# Fitting a nanobody to a bacterial nucleotidyltransferase domain protein

A phenylalanine on a helix offers its aromatic ring at one side of this binding site, which also takes in strands and loops bearing acidic, polar and aliphatic side chains. The target is a bacterial polymerase beta nucleotidyltransferase domain-containing protein, possibly just one domain of it, and the binder is a nanobody (VHH). All structures and binding effects described here are predictions, and nothing has been measured.

Target sequence: MICTIAGNIFPKGTELWAYGSRIKGTSHDGSDLDLVIKSQEKSPDAIDNLINFKEKLQSSNIPILIQVLDWEHIPKSFQDNIKQQYEVLCSVTEN

Starting nanobody: DVQLVESGGGLVQPGGSLRLSCAASESGFSRYNMAWYRQGPGEQRELVAVILSSGQTFYADSVKGRFTISRDNAKNMVYLLMSNLRPEDTAVYYCNRLQSGPWGQGTQVTVSS

Residues are numbered sequentially along each chain, without an antibody numbering scheme. At the start, the nanobody's CDR1 loop meets target Asp32, Asp34, Leu65 and Gln67. CDR2 gathers around the phenylalanine, target Phe78, while CDR3 reaches target Lys54 and the stretch from Ile66 to Leu69. Each candidate carries substitutions in the nanobody and is compared with the template, the best design so far, from which it is made.

## CDR3 at target Lys54 and CDR2 at target Phe78

The candidate p.Leu98Ser is expected to be a stronger binder than the starting design. In CDR3, Leu98 rests against target Leu69, whereas serine hydrogen-bonds to target Lys54. Binder Gln99 loses its backbone hydrogen bond to that lysine, but binder Ser100 now bonds to it and touches target Ile51. The smaller residue may let the loop settle more favorably, with hydroxyls toward the lysine. This candidate becomes the template.

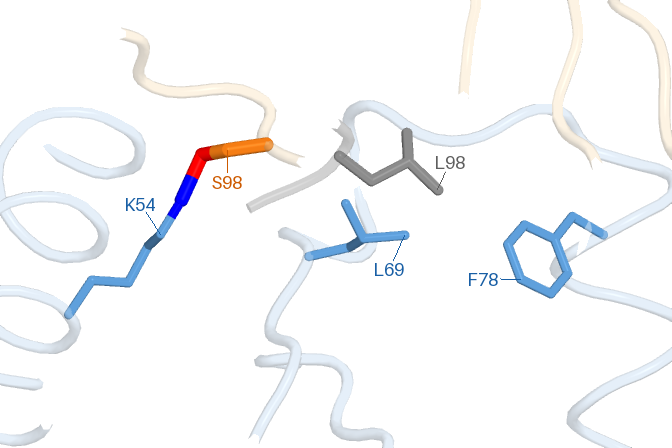
The site of p.Leu98Ser, with the old side chain in gray, the new one in orange, and target Lys54, Leu69 and Phe78 in blue. Dashes in these pictures mark polar contacts in a single prediction; the text follows the consensus of the predictions, so the two can differ.

With p.Phe58Ser in CDR2, a weaker binder is expected. The phenylalanine lies against target Ser77, Phe78 and Asn81. Serine still touches Phe78 and hydrogen-bonds to Asn81, but that bond apparently does not repay the loss of a broad nonpolar ring.

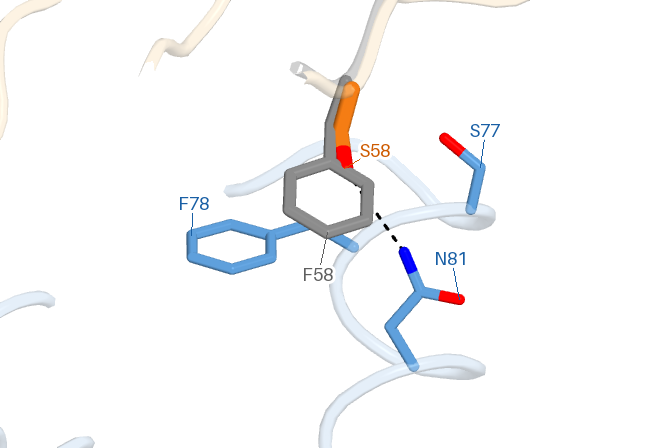
The substitution p.Phe58Ser beside target Ser77, Phe78 and Asn81.

In CDR3, p.Ser100Leu is predicted to weaken binding. Leucine spreads over target Leu50, Ile51 and Lys54 but cannot make serine's hydrogen bond to the lysine, and binder Gln99 loses contact with target Asp70. The lost interactions seem to be worth more than the added hydrophobic surface.

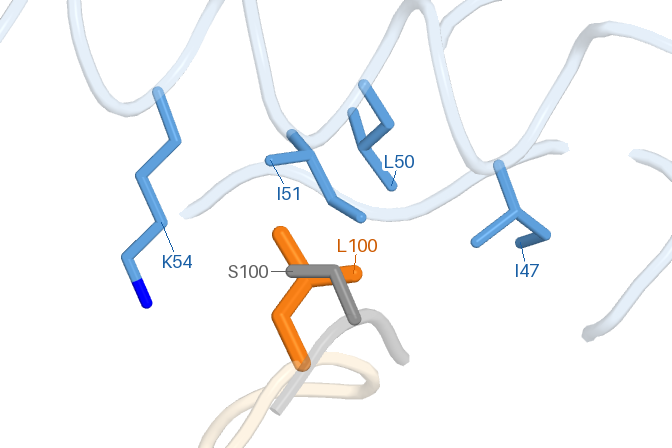
The substitution p.Ser100Leu with target Ile47, Leu50, Ile51 and Lys54.

The CDR2 pair p.Val50Leu/p.Gln56Ser is expected to bind about as well as the template, which stays in place. Leucine meets target Phe78 just as valine does. Gln56 only grazes target Asn81, so a serine with no lasting contact probably gives up little.

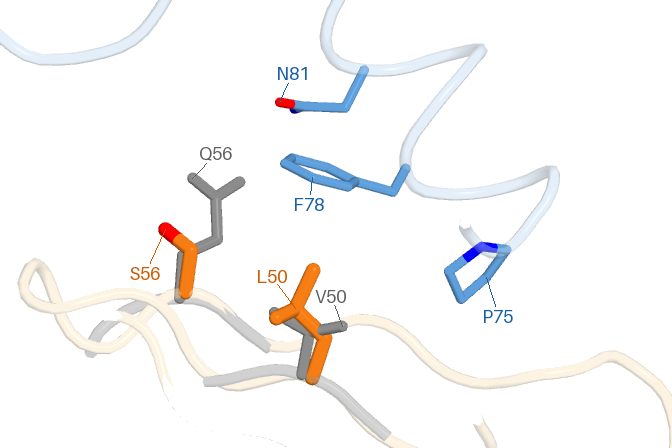
The pair p.Val50Leu/p.Gln56Ser near target Pro75, Phe78 and Asn81.

Combining CDR2 and CDR3 changes, p.Leu52Pro/p.Ser100Asp is expected to be a much weaker binder. Proline keeps leucine's contact with target Phe78, and aspartate stays against target Ile51 while replacing the hydrogen bond to target Lys54 with a salt bridge. These contacts do not explain the drop. Proline could strain CDR2, or aspartate could be costly to strip of water, but neither effect is isolated.

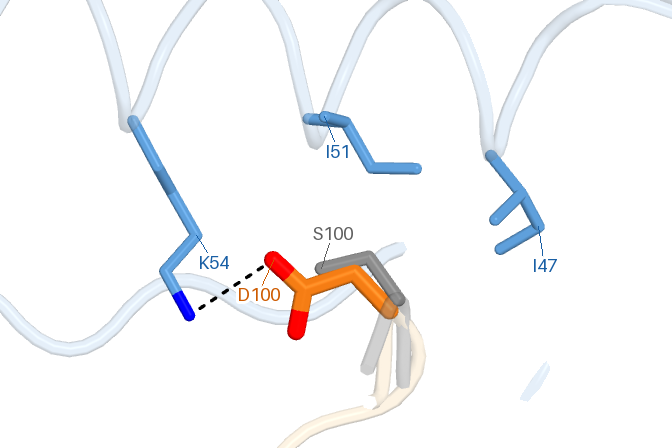
The p.Ser100Asp substitution with target Ile47, Ile51 and Lys54.

On its own, p.Leu52Ala gives a much weaker predicted binder. Leu52 leans on target Phe78, and alanine's methyl group would presumably cover far less of that ring. The candidate cannot be placed reliably on the target, however, so its new contacts are unknown.

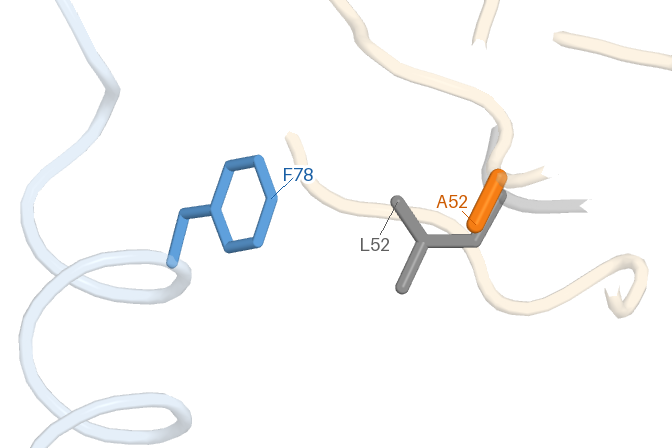
The site of p.Leu52Ala next to target Phe78.

## CDR1 at target Asp32 and Asp34, and the neighboring loops

For p.Arg31Glu in CDR1, the expectation is a weaker binder. Arg31 forms a salt bridge with target Asp32, lies against target Leu65 and makes a backbone hydrogen bond to target Gln67. Glutamate trades all of this for a hydrogen bond to target His28. Binder Asn33 also stops packing against Gln67, although binder Arg97 gains a backbone bond to it. Repulsion from Asp32 plausibly turns the new carboxylate away.

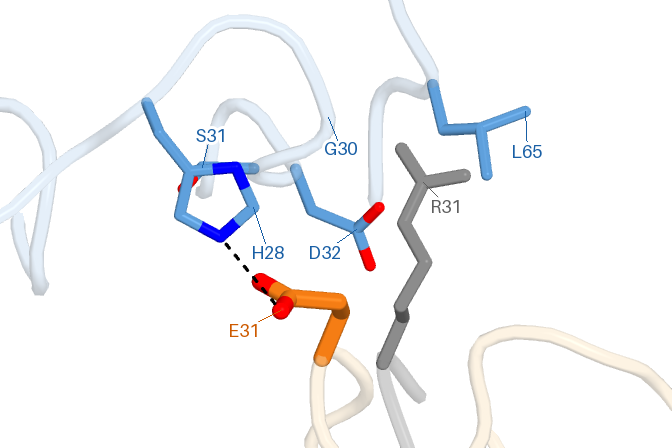
The substitution p.Arg31Glu among target His28, Gly30, Ser31, Asp32 and Leu65.

At the same position, p.Arg31Lys leaves expected binding essentially unchanged and is not carried forward. Lysine keeps only the backbone bond to target Gln67. The salt bridge and the contact with target Leu65 therefore look dispensable, perhaps provided that a long, positive side chain remains near the acidic patch.

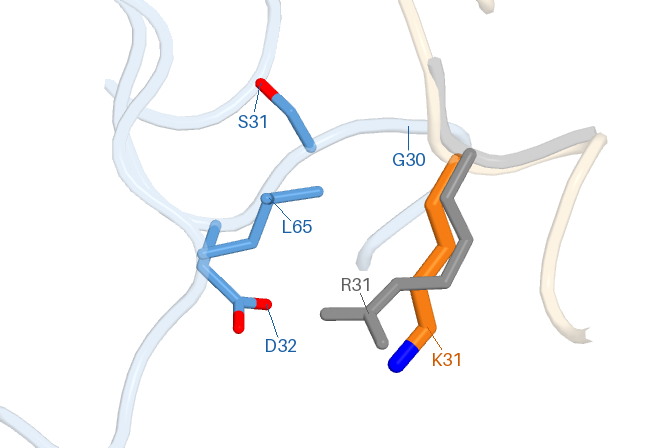
The substitution p.Arg31Lys with target Gly30, Ser31, Asp32 and Leu65.

The candidate p.Phe58Leu/p.Ser98Gln is expected to be a far weaker binder. It removes both the CDR2 ring that covers target Ser77, Phe78 and Asn81 and the CDR3 hydroxyl that bonds to target Lys54. The modelled arrangement is too uncertain to show what replaces those contacts, and either substitution could be responsible.

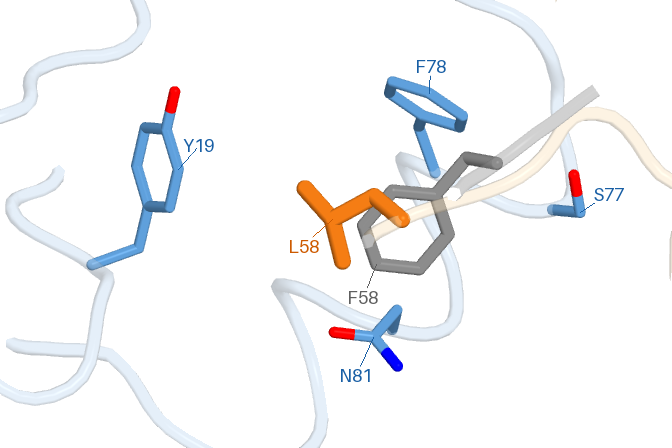
The p.Phe58Leu substitution with target Tyr19, Ser77, Phe78 and Asn81.

Back in CDR1, p.Arg31Val is predicted to bind much more weakly. Valine merely brushes target Asp32 and Gln67, without arginine's salt bridge, backbone bond or contact with target Leu65, and binder Asn33 loses its packing against Gln67. Since neutral valine fares worse than glutamate, charge cannot be the whole story. Its short, branched shape may also fit the loop poorly.

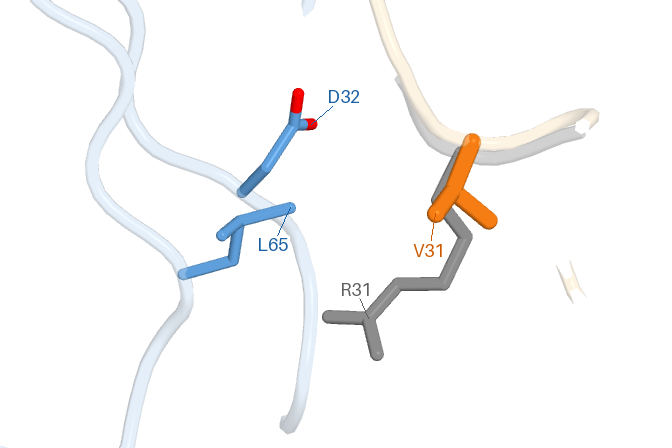
The substitution p.Arg31Val beside target Asp32 and Leu65.

With the adjacent CDR1 changes p.Tyr32Leu/p.Asn33His, the nanobody is expected to be a stronger binder. Leucine takes over tyrosine's contact with target Leu65. Histidine preserves asparagine's hydrogen bond to target Asp34 and its backbone bond and packing with target Gln67, and it also presses against Asp34. A polar ring may fill this space better, though the gain belongs to the pair. Both substitutions join Ser98 in the template.

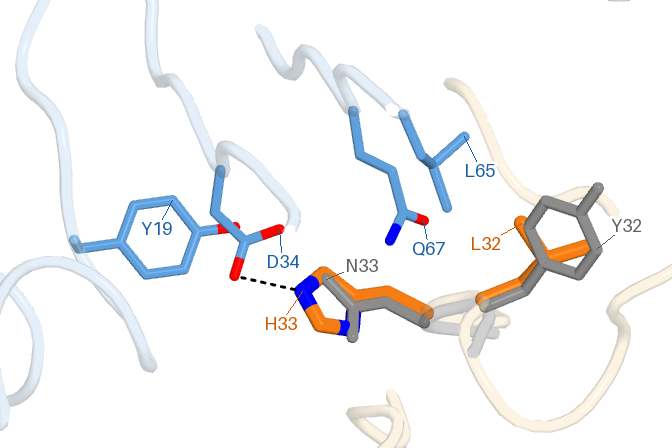
The pair p.Tyr32Leu/p.Asn33His with target Tyr19, Asp34, Leu65 and Gln67.

## Around the site: target Lys24, Gln67 and Lys54

The pair p.Arg31Leu/p.Ser98Thr is expected to make a weaker binder. In CDR1, leucine keeps the backbone bond to target Gln67 but touches target Ser31 in place of Asp32 and Leu65. In CDR3, threonine only skims target Lys54, to which serine hydrogen-bonds. The missing charge, the missing bond or both may account for the decline.

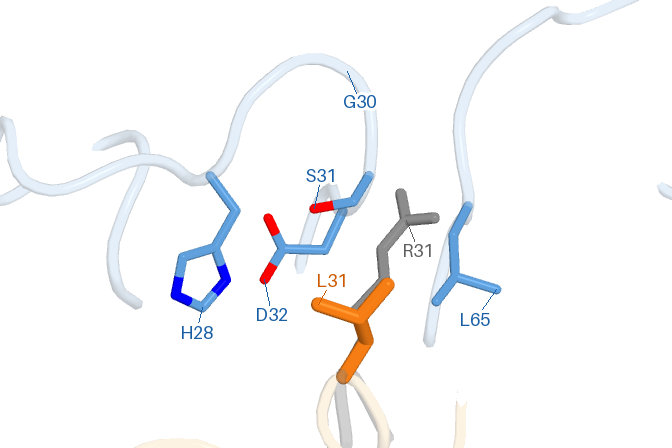
The p.Arg31Leu substitution among target His28, Gly30, Ser31, Asp32 and Leu65.

Adding aromatic rings through p.Gln56Phe/p.Gly101Tyr yields a much weaker predicted binder. Binder position 56 stays marginal, going from faint contact with target Lys24 and Asn81 to Lys24 alone. The CDR3 tyrosine reaches target Ile51, whereas glycine only grazes target Lys54. Meanwhile, binder Ser98 loses its bond to Lys54, and binder Gln99 loses both its contact with target Leu69 and its bond to the backbone of target Asp70. This suggests that replacing flexible glycine displaces CDR3, although that change is not tested alone.

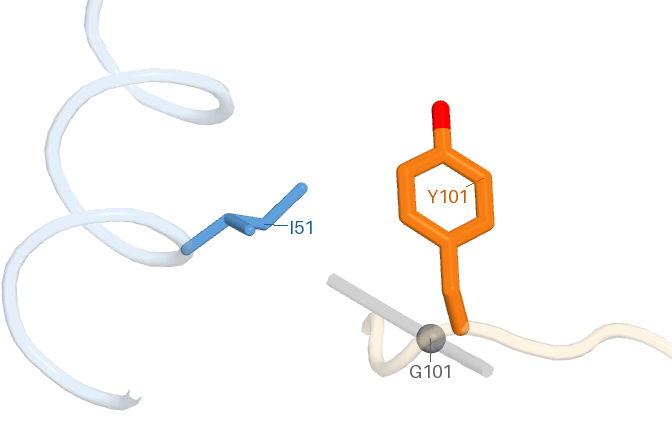
The p.Gly101Tyr substitution next to target Ile51.

In CDR2, p.Ser54Asp is expected to be neither a stronger nor a weaker binder, so the template stands. Serine has no persistent partner, while aspartate forms a salt bridge with target Lys24. Charged groups already interact well with water, which may be why pairing them brings no clear gain.

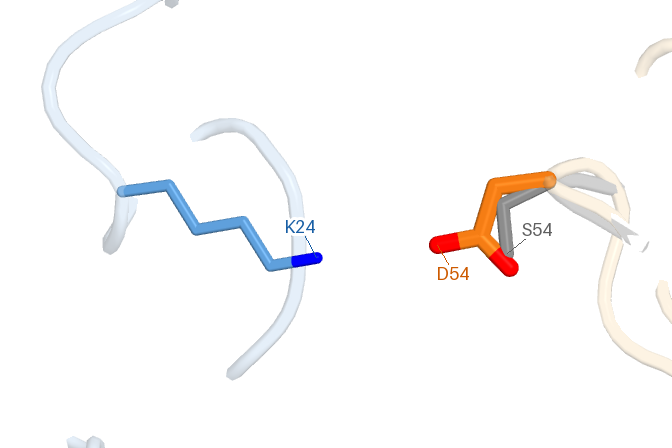
The substitution p.Ser54Asp next to target Lys24.

For p.Arg31Gln/p.Tyr59Phe, weaker binding is expected. Glutamine retains the backbone bond to target Gln67 but loses target Asp32 and Leu65. In CDR2, either ring at position 59 makes only glancing contact with target Pro75 and Ser77. Glutamine keeps the same contact as the tolerated lysine, so its lack of charge is a likely cause, though the lost tyrosine hydroxyl may contribute.

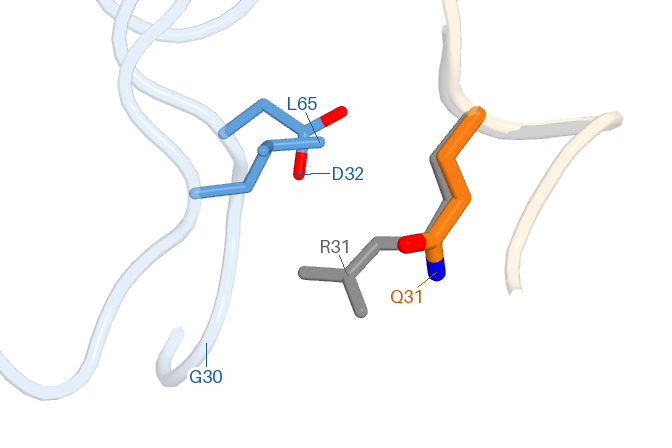
The p.Arg31Gln substitution with target Gly30, Asp32 and Leu65.

The CDR1 candidate p.His33Lys is expected to be a much weaker binder. Lysine replaces histidine's hydrogen bond and packing at target Asp34 with a salt bridge, retains the contacts with target Gln67, bonds to target Tyr19 and touches target Leu69. Binder Arg97 gains a backbone bond to Gln67, but binder Arg31 loses its own, along with its contact with target Leu65. The long side chain may win its partners by unseating the rest of CDR1, and confining its charge may add a cost.

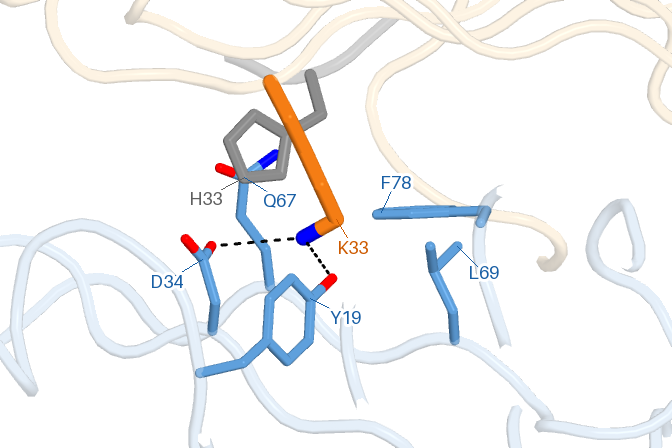
The substitution p.His33Lys among target Tyr19, Asp34, Gln67, Leu69 and Phe78.

With p.Gln56Met in CDR2, predicted binding stays about level and the template is retained. Glutamine brushes target Lys24 and Asn81, and methionine brushes only Asn81. Neither seems close enough for the change in polarity to matter.

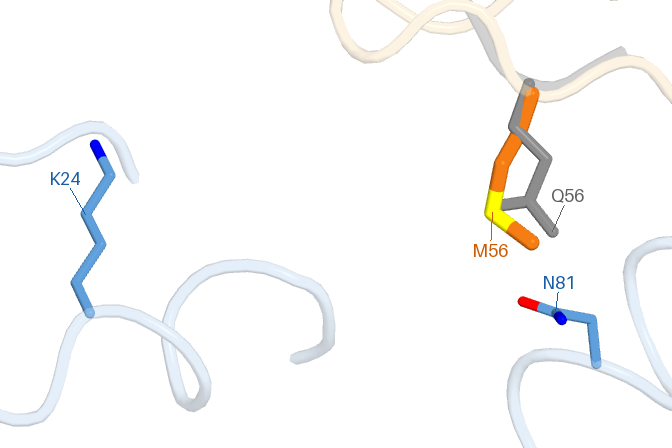
The substitution p.Gln56Met near target Lys24 and Asn81.

The candidate p.Met34Trp/p.Ser98Pro is expected to be a stronger binder and becomes the template. In CDR3, proline gives up serine's hydrogen bond to target Lys54 and rests on target Leu69. Binder Gln99 regains its backbone bond to Lys54 and reaches target Leu50, while binder Leu32 adds contact with target Gln67. Binder Val50 leaves target Phe78, and binder Ser100 leaves target Ile51. At CDR1 position 34, neither methionine nor tryptophan steadily touches the target. Proline may hold CDR3 in a useful shape and tryptophan may adjust the loops from within, but their contributions cannot be separated.

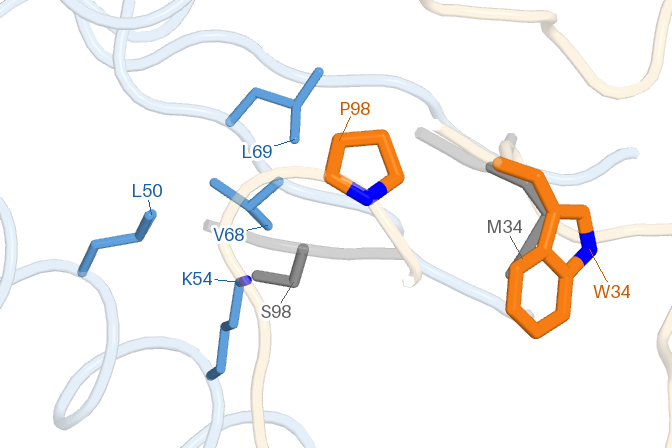
The pair p.Met34Trp/p.Ser98Pro with target Leu50, Lys54, Val68 and Leu69.

## The interface as a whole

The best design overall differs from the start by p.Tyr32Leu/p.Asn33His/p.Met34Trp/p.Leu98Pro. It is expected to be a much stronger binder than the starting nanobody, and its interface is predicted with moderate confidence.

Final nanobody: DVQLVESGGGLVQPGGSLRLSCAASESGFSRLHWAWYRQGPGEQRELVAVILSSGQTFYADSVKGRFTISRDNAKNMVYLLMSNLRPEDTAVYYCNRPQSGPWGQGTQVTVSS

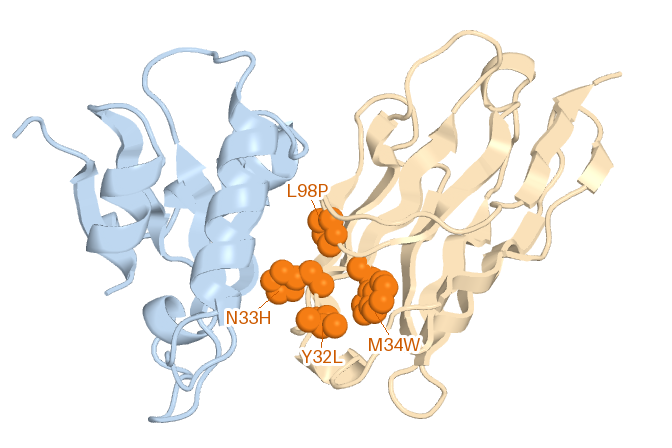
The final complex, with the target in pale blue, the nanobody in pale orange and the side chains that differ from the start as orange spheres.

In CDR1, the predictions favor a long, positive side chain at position 31 near target Asp32, with arginine and lysine about equal. They favor Leu32 together with His33, which supply a nonpolar partner for target Leu65 and a polar ring for target Asp34, while both touch target Gln67.

Around target Phe78, they favor substantial hydrophobic side chains, namely binder Leu52 and Phe58, with binder Val50 and framework Leu47 lying against target Pro75. In CDR3, they favor serine over leucine at position 98, and proline further still when it comes with Trp34. In that arrangement binder Gln99 is widely engaged, touching target Leu50 and Leu69, making a backbone bond to target Lys54 and bonding to the backbones of target Asp70 and His73.

On the binder, the predictions disfavor glutamate or valine at 31, lysine at 33, small replacements at 52 or 58, and leucine at 100, as well as aromatic rings introduced together at 56 and 101. They show little to gain from aspartate at 54 or methionine at 56. Above all, they favor side chains that let the loops sit well together, since a new salt bridge alone brings no assurance of stronger predicted binding.